Target, a head decoration protein from Mycolicibacterium fortuitum (possibly a single domain): MTDISVHSSSYQVDNREWLVGTHGVDLTPGVTLDISKFTQGTHFQNGFIKSGTVLAKITASGLYGPYDDSLSNGQEVAAGLLFSFIKAVDTTGAVKTKASGALFVHGGVKESKLPANSGINANAKTDLSKIVWL

Starting binder, a nanobody numbered sequentially along its chain: EVQLQASGGGLVQPGGSLRLSCAASGISLRYYYLSWYRQAPGKQREVVATITNGGRTYYQDSVEGRFTISRDMAKNTVYLQMNSLKPEDTAVYFCNARSAENPYLRYWGQGTQVTVSS

Predicted complex (target, then binder):
Amino acid sequence: MTDISVHSSSYQVDNREWLVGTHGVDLTPGVTLDISKFTQGTHFQNGFIKSGTVLAKITASGLYGPYDDSLSNGQEVAAGLLFSFIKAVDTTGAVKTKASGALFVHGGVKESKLPANSGINANAKTDLSKIVWL
Amino acid sequence: EVQLQASGGGLVQPGGSLRLSCAASGISLRYYYLSWYRQAPGKQREVVATITNGGRTYYQDSVEGRFTISRDMAKNTVYLQMNSLKPEDTAVYFCNARSAENPYLRYWGQGTQVTVSS
Repeated sequence: MTDISVHSSSYQVDNREWLVGTHGVDLTPGVTLDISKFTQGTHFQNGFIKSGTVLAKITASGLYGPYDDSLSNGQEVAAGLLFSFIKAVDTTGAVKTKASGALFVHGGVKESKLPANSGINANAKTDLSKIVWL
Repeated sequence: EVQLQASGGGLVQPGGSLRLSCAASGISLRYYYLSWYRQAPGKQREVVATITNGGRTYYQDSVEGRFTISRDMAKNTVYLQMNSLKPEDTAVYFCNARSAENPYLRYWGQGTQVTVSS
């Protein structure tokens, strides 16, 4: 038994298949995610929040949660895509409350390569005006 | 006072058609993105179609090719033409206006029921 086989979440690879070209990758503002707003069966893959997940700023806290067009707390306006996957569990396997992330706001995106449950929809695309959808 | 009045729902057989209308007052459609949402029992409300203030349209994948969003600027009204209706299209449909200038400024119409069953 090696540590590699015990840590299956460490096999999560962020290849960013959704990213087209290198435009916009040099300016990815840092944000803090409110992990409590993310749902285990929807947004997590192997303990990670997937890159390409659509993010929105929660007005009251200034923290970022998943884009959800049905809400009215600020999450209903897409702000960008999570640029790099985020480990959402600590070393004990417990879900974190907050995590740092990078926001992709400008560049080319292949929509068909976004992760399952990214949150992308018609209104997210209208909010993300600096992204070219391919 | 902004008001959105949705109408045109009803009972229809699979393969049938309906046209929803949403008359707006208190706003001019040229400054707003207009959307149709739907909500089935026990499900979250979801956007099915959007038309921007510039006239570009976007659709949910499951309705693309079957539904058409349009607007009549003279009547200040947005429409959803729904063709080839399926039982999974059964839901309460809502129109929504979202300011192009301030996307947090939103107005909701009352729902209109669409039921597709044999």

The target site comprised helical residues Ala122, Asn123, Lys125, Thr126 and Asp127, strand residue Trp133, and loop residues Thr59, Asp69, Leu71, Ser72, Gly74, Glu76, Val77 and Asn121. The binder initially met the helical patch through Tyr33 (CDR1), Thr50 and Tyr58 (CDR2) and Arg98 (CDR3), and the loops through Pro103, Tyr104 and Arg106 (CDR3). Its framework residues Tyr37 and Val47 also made contact. All structures and binding outcomes here were computed, not measured. Each mutant was made from, and compared with, the best design so far, termed the template.

The Pro103→Trp mutant was predicted to bind far more weakly than the template. The binder's proline had packed against target Val77, whereas the mutant could not be docked reliably. Tryptophan adds bulk and releases proline's hold on the backbone, and either change may have disturbed CDR3.

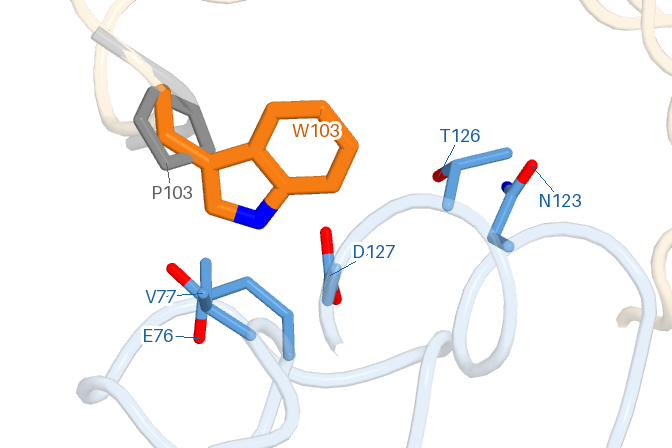
Pro103→Trp overlaid on the template pose near target Val77 and Glu76; in the close-ups, old side chains are gray, new ones orange and target residues blue. Each close-up shows one of several predicted models, with close polar atoms joined by dashes; some don't hold up in repeat predictions, and the text doesn't count them.

Overall, the Pro103→Leu, Arg106→Gln mutant bound much more weakly in the model, with no dependable pose. In the template, binder Arg106 formed a salt bridge with target Asp69 and both packed against Glu76 and hydrogen-bonded to its backbone. Neutral glutamine cannot form a salt bridge, but its effect was inseparable from the loss of proline beside target Val77.

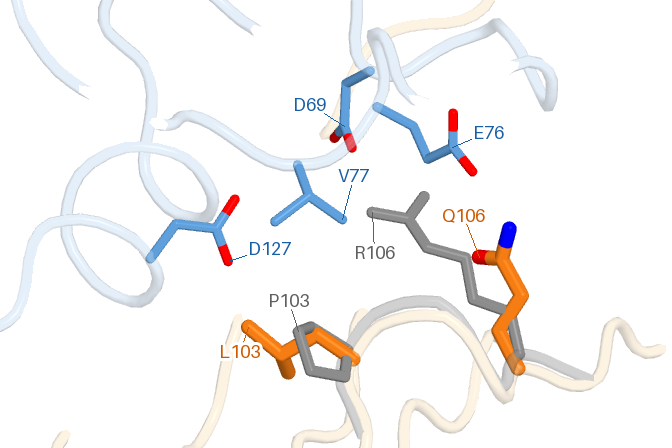
Pro103→Leu and Arg106→Gln overlaid on the template pose, with target Asp69, Glu76 and Val77.

Arg106→Lys in the binder sharply weakened predicted binding. Although the positive charge facing target Asp69 and Glu76 was kept, no reliable complex emerged. The position therefore appeared to need arginine's reach or its flat guanidinium group, which can donate hydrogen bonds in several directions.

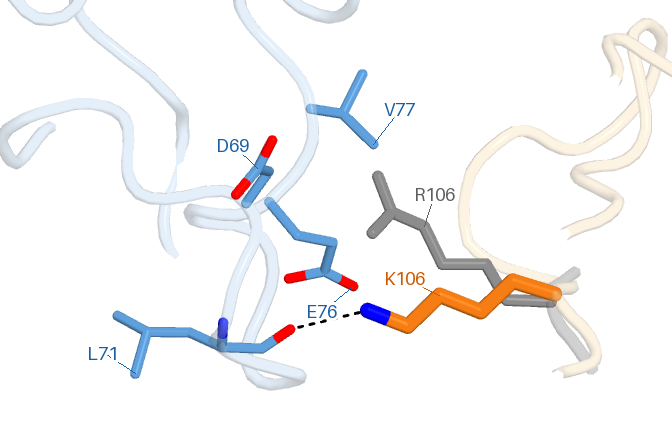
Arg106→Lys with target Asp69, Leu71, Glu76 and Val77.

For Arg98→Tyr with Tyr104→Phe, computed binding was far weaker than the template's, and the pose was unresolved. Binder Arg98 had packed on target Asn123, hydrogen-bonded to Thr126 and paired with Asp127, while binder Tyr104 lay against target Gly74, Glu76 and Val77. Losing the charge opposite Asp127 was a plausible cause, though the missing hydroxyl at 104 could have contributed.

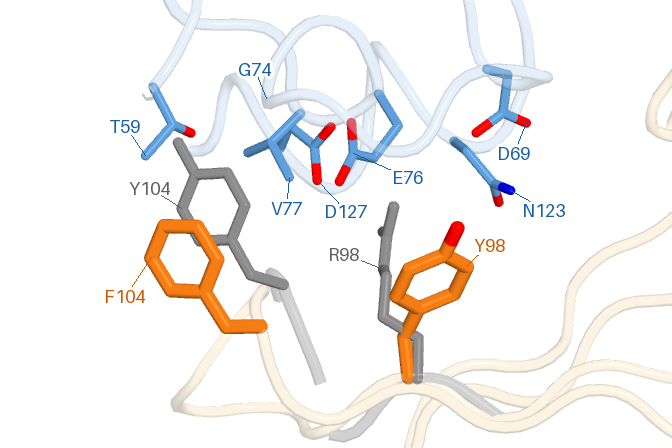
Arg98→Tyr and Tyr104→Phe overlaid on the template pose, with target Gly74, Glu76, Val77, Asn123 and Asp127.

The Tyr33→Asn mutant was predicted to bind more strongly and became the template. The binder's tyrosine had rested on target Thr126, which asparagine only grazed. Binder Arg106 exchanged its hydrogen bond to the target's Glu76 backbone for one to the Leu71 backbone, and binder Arg98 lost its bond to target Thr126. These shifts did not clearly explain the gain.

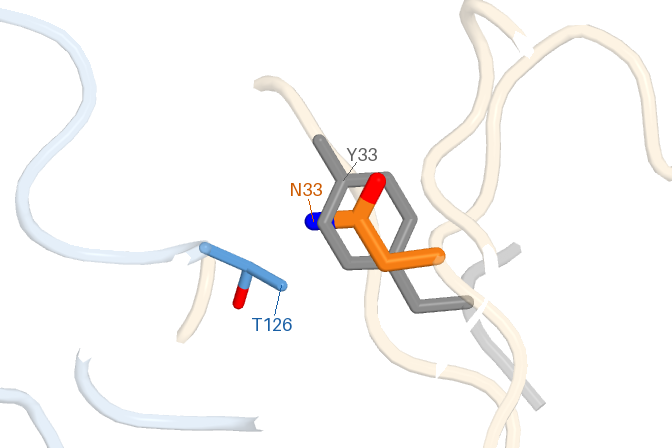
Tyr33→Asn beside target Thr126.

Arg98→Lys with Tyr104→Ala strengthened modelled binding, and both edits were carried forward. In this template, binder Arg98 reached the target's Glu76 backbone as well as Asp127. Lysine kept the Asp127 salt bridge but hydrogen-bonded to target Thr126 and to the side chain and backbone of Asn123, suggesting that its compact amine fitted the helix well. Binder Ala104 gave up tyrosine's packing on target Gly74 and Val77, and binder Ser35 and Thr50 lost hydrogen bonds to target Asn123. Neither edit could be credited alone.

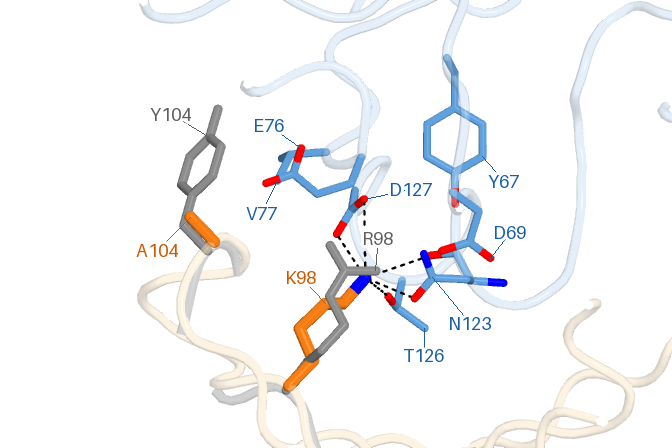
Arg98→Lys and Tyr104→Ala with target Glu76, Val77, Asn123, Thr126 and Asp127.

Against the template, the Thr52→Tyr, Lys98→Arg mutant was predicted to bind far more weakly, and its placement was uncertain. Binder Thr52 in CDR2 had only brushed target Thr126, where a large ring may have been hard to fit. Arginine at 98 had docked in earlier designs, but here it replaced lysine's bonding to target Asn123 and Thr126, so either edit could have been costly.

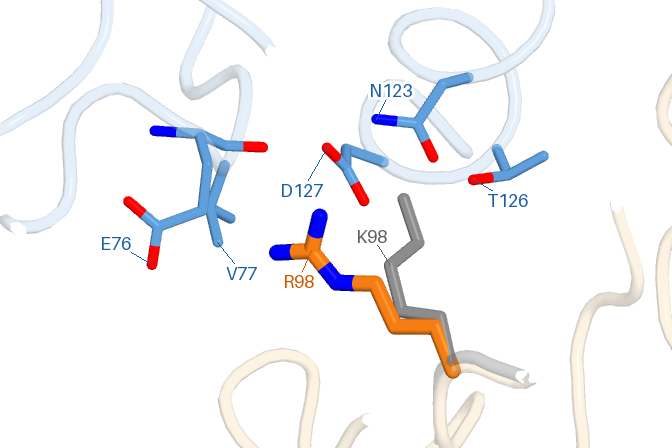
Lys98→Arg overlaid on the template pose, with target Asn123, Thr126 and Asp127.

Taken together, Tyr58→Glu and Ala104→Leu gave much weaker computed binding and a shifted pose. Binder Tyr58 had covered target Ala122, Lys125 and Thr126. Glutamate still packed on Ala122 and formed a salt bridge with Lys125, but sat near the like charge of target Glu111. Binder Leu104, like alanine, scarcely met target Glu76 and Val77. Binder Lys98 lost its bonds to target Asn123, and new interactions, from Lys98 to target Asp69 and from binder Asn33 to target Asn123 and Thr126, evidently did not compensate.

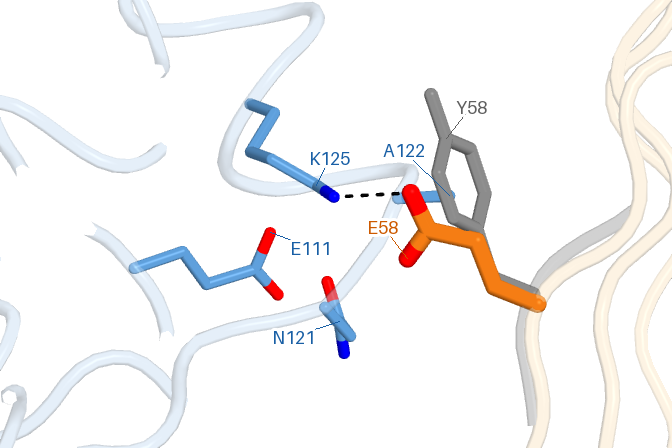
Tyr58→Glu with target Glu111, Ala122 and Lys125, the template being overlaid on the new pose.

Asn33→Ser with Tyr58→Ser greatly weakened predicted binding and left no credible pose. Binder Asn33 had made only a glancing contact with target Thr126, so removal of the ring lying across target Ala122, Lys125 and Thr126 seemed the likelier cause.

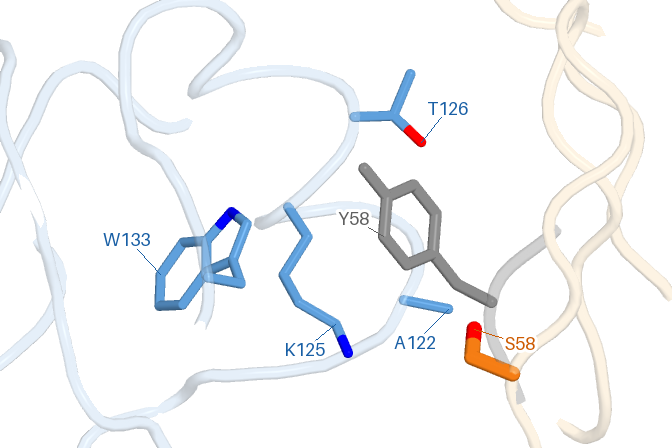
Tyr58→Ser with target Ala122, Lys125, Thr126 and Trp133.

The Arg106→Ala mutant was expected to bind far more weakly than the template and did not dock reliably. By this stage, binder Arg106 hydrogen-bonded to the backbone of target Asp69 and Leu71 and packed on Glu76. A methyl group offers neither the reach nor the donors for this, consistent with the earlier lysine result.

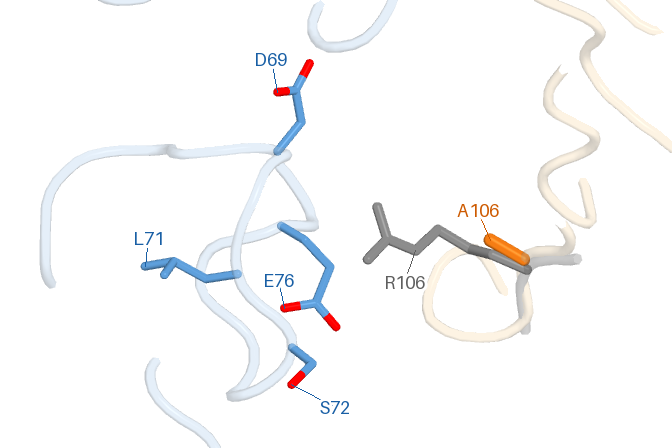
Arg106→Ala with target Asp69, Leu71, Ser72 and Glu76.

The Ala104→His mutant bound more strongly in the model and became the template. Where alanine had hardly reached the target loop, histidine packed on Gly74 and Val77 and hydrogen-bonded to Glu76. The imidazole probably helped by restoring ring packing like that of the original tyrosine while offering a polar partner to the glutamate.

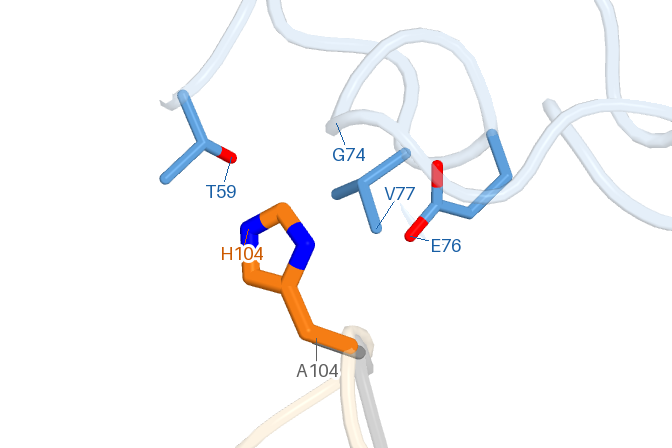
Ala104→His with target Thr59, Gly74, Glu76 and Val77.

Tyr31→Asn in the binder's CDR1 left predicted binding essentially unchanged, and the template was retained. Neither side chain made persistent contact with the target, so the lost ring apparently mattered little.

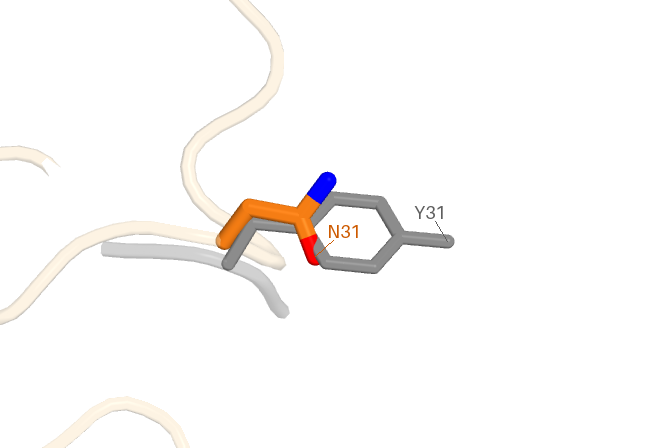
Tyr31→Asn, with no target residue near enough to draw.

The Thr50→Ser, Ala100→Val mutant was predicted to bind more tightly than the template, and both edits were kept. Binder Thr50 had packed on target Ala122 and Thr126, whereas serine retained only Ala122. Binder position 100 in CDR3 had no lasting contact before or after. Meanwhile, binder Tyr37 gained a hydrogen bond to target Asn123, binder Thr52 packed on target Thr126, and binder Tyr58 reached target Trp133. Removing a methyl group may have let the helix settle closer, although an indirect effect of valine was not excluded.

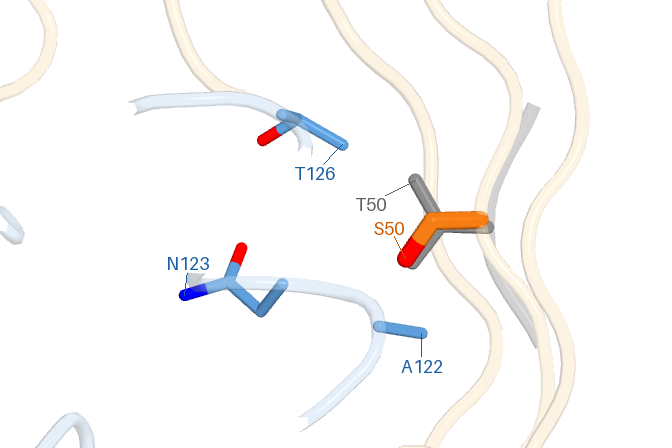
Thr50→Ser with target Ala122, Asn123 and Thr126.

Overall, the Tyr58→Arg, Tyr59→Val mutant showed far weaker computed binding, with no well-defined pose. Binder Tyr58 now spanned target Ala122, Lys125, Thr126 and Trp133, while neighbouring Tyr59 only skimmed Ala122. Arginine would remove the aromatic surface and put a positive charge near target Lys125, making it the more suspect edit.

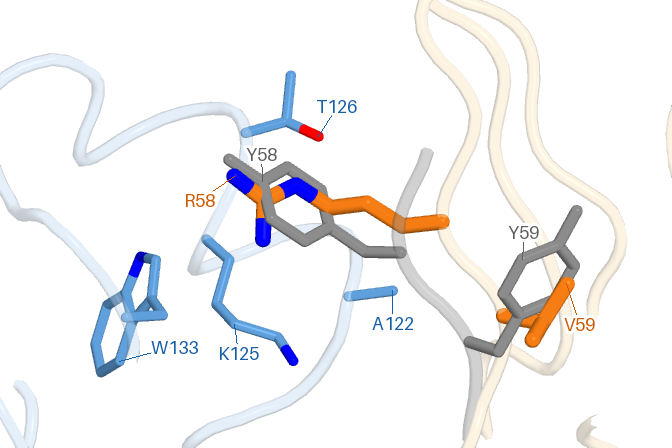
Tyr58→Arg and Tyr59→Val with target Ala122, Lys125, Thr126 and Trp133.

Tyr59→Leu made no appreciable difference to predicted binding and was not adopted. The faint contact with target Ala122 disappeared. Binder Gln60 gained packing on target Asn121 and a hydrogen bond to the Ala122 backbone, while binder Asp61 approached the like-charged target Glu111. These changes may have offset one another, and the ring at 59 appeared dispensable.

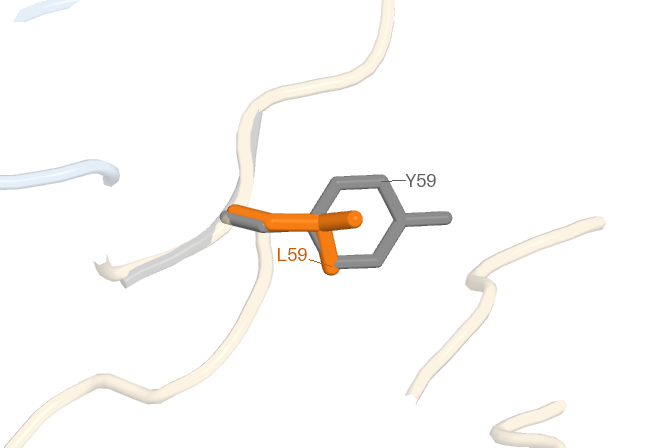
Tyr59→Leu, with no target residue within drawing range.

The Ser35→Gly, Tyr58→Thr mutant was predicted to bind much more weakly than the template and took a different pose. Binder Ser35 had lightly touched target Asn123, and neither new residue held a stable contact. Threonine was presumably too short to cover the target surface from Ala122 to Trp133, although glycine could also have loosened the binder's fold.

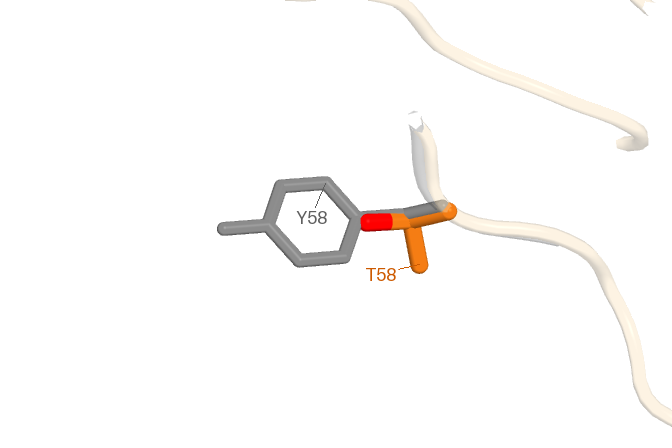
Tyr58→Thr with the template overlaid on the new pose and no target residue close enough to draw.

The Lys98→Asn mutant bound far more weakly in the model. Lysine's salt bridge with target Asp127 and hydrogen bonds to Asn123 and Thr126 gave way to no sustained contact. The pose shifted, and binder Arg106 lost its bond to the target's Leu71 backbone. This single edit suggested that a short, neutral amide could not replace a long, positive side chain here.

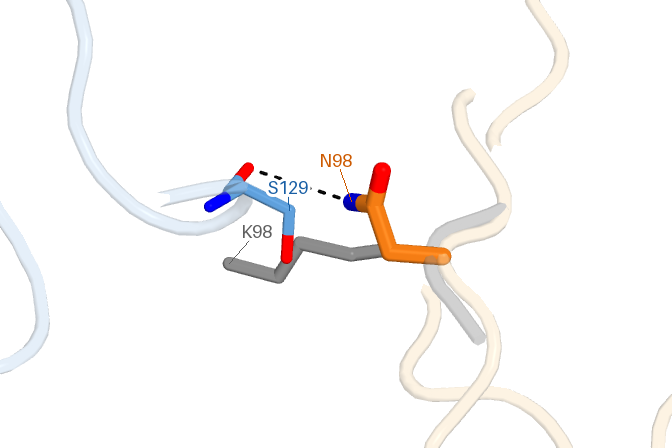
Lys98→Asn near target Ser129, with the template overlaid on the new pose.

Ser35→Asn in the binder left predicted binding about the same, and the template was retained. Serine had grazed target Asn123, and asparagine grazed both Asn123 and Thr126. Binder Tyr37 lost its contacts with target Asn123, and binder Lys98 lost its hydrogen bond to target Thr126. The contacts did not explain why these losses were tolerated.

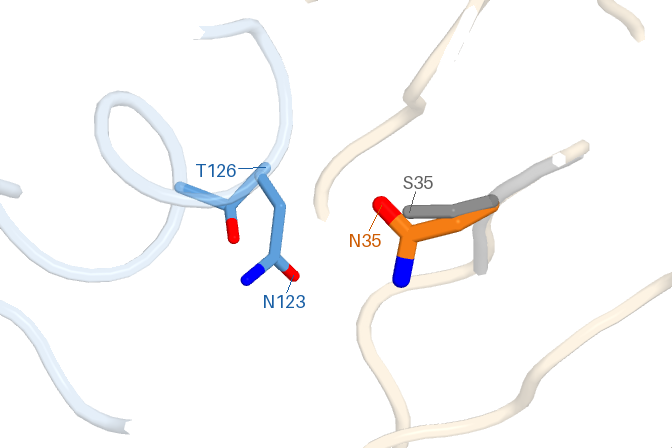
Ser35→Asn with target Asn123 and Thr126.

The best design carried Tyr33→Asn, Thr50→Ser, Arg98→Lys, Ala100→Val and Tyr104→His. It had a confidently modelled interface and was predicted to bind far more strongly than the starting nanobody.

Final sequence: EVQLQASGGGLVQPGGSLRLSCAASGISLRYYNLSWYRQAPGKQREVVASITNGGRTYYQDSVEGRFTISRDMAKNTVYLQMNSLKPEDTAVYFCNAKSVENPHLRYWGQGTQVTVSS

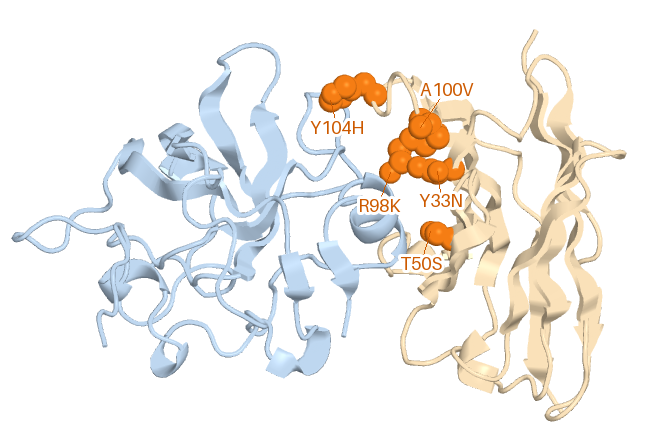
The final complex, with the target in pale blue, the binder in pale orange and side chains that differ from the start as orange spheres.

The predictions favored a binder that held both the target's helical patch and its acidic loop. At the helix, they favored a long, positive side chain at binder position 98, lysine in the best design, to engage target Asp127, Asn123 and Thr126. They also favored tyrosine at binder position 58, across target Ala122, Lys125, Thr126 and Trp133, although its replacements were all tested alongside other edits. Asparagine was preferred to tyrosine at 33, and serine at 50 was favored in combination with valine at 100. Framework Tyr37, bonded to target Asp69 and Asn123, and Val47, against target Asn121 to Asn123, supported the interface but were never varied.

At the loop, the predictions favored arginine at binder position 106 for the target backbone at Asp69 and Leu71, proline at 103 against target Val77, and histidine at 104 to pack on target Gly74 and Val77 while bonding to Glu76. Binder positions 31, 35 and 59 each tolerated a lone edit without gain. The predictions argued against removing the charge at 98, putting small or charged residues at 58, replacing Pro103 with a larger side chain, or exchanging Arg106, even for lysine.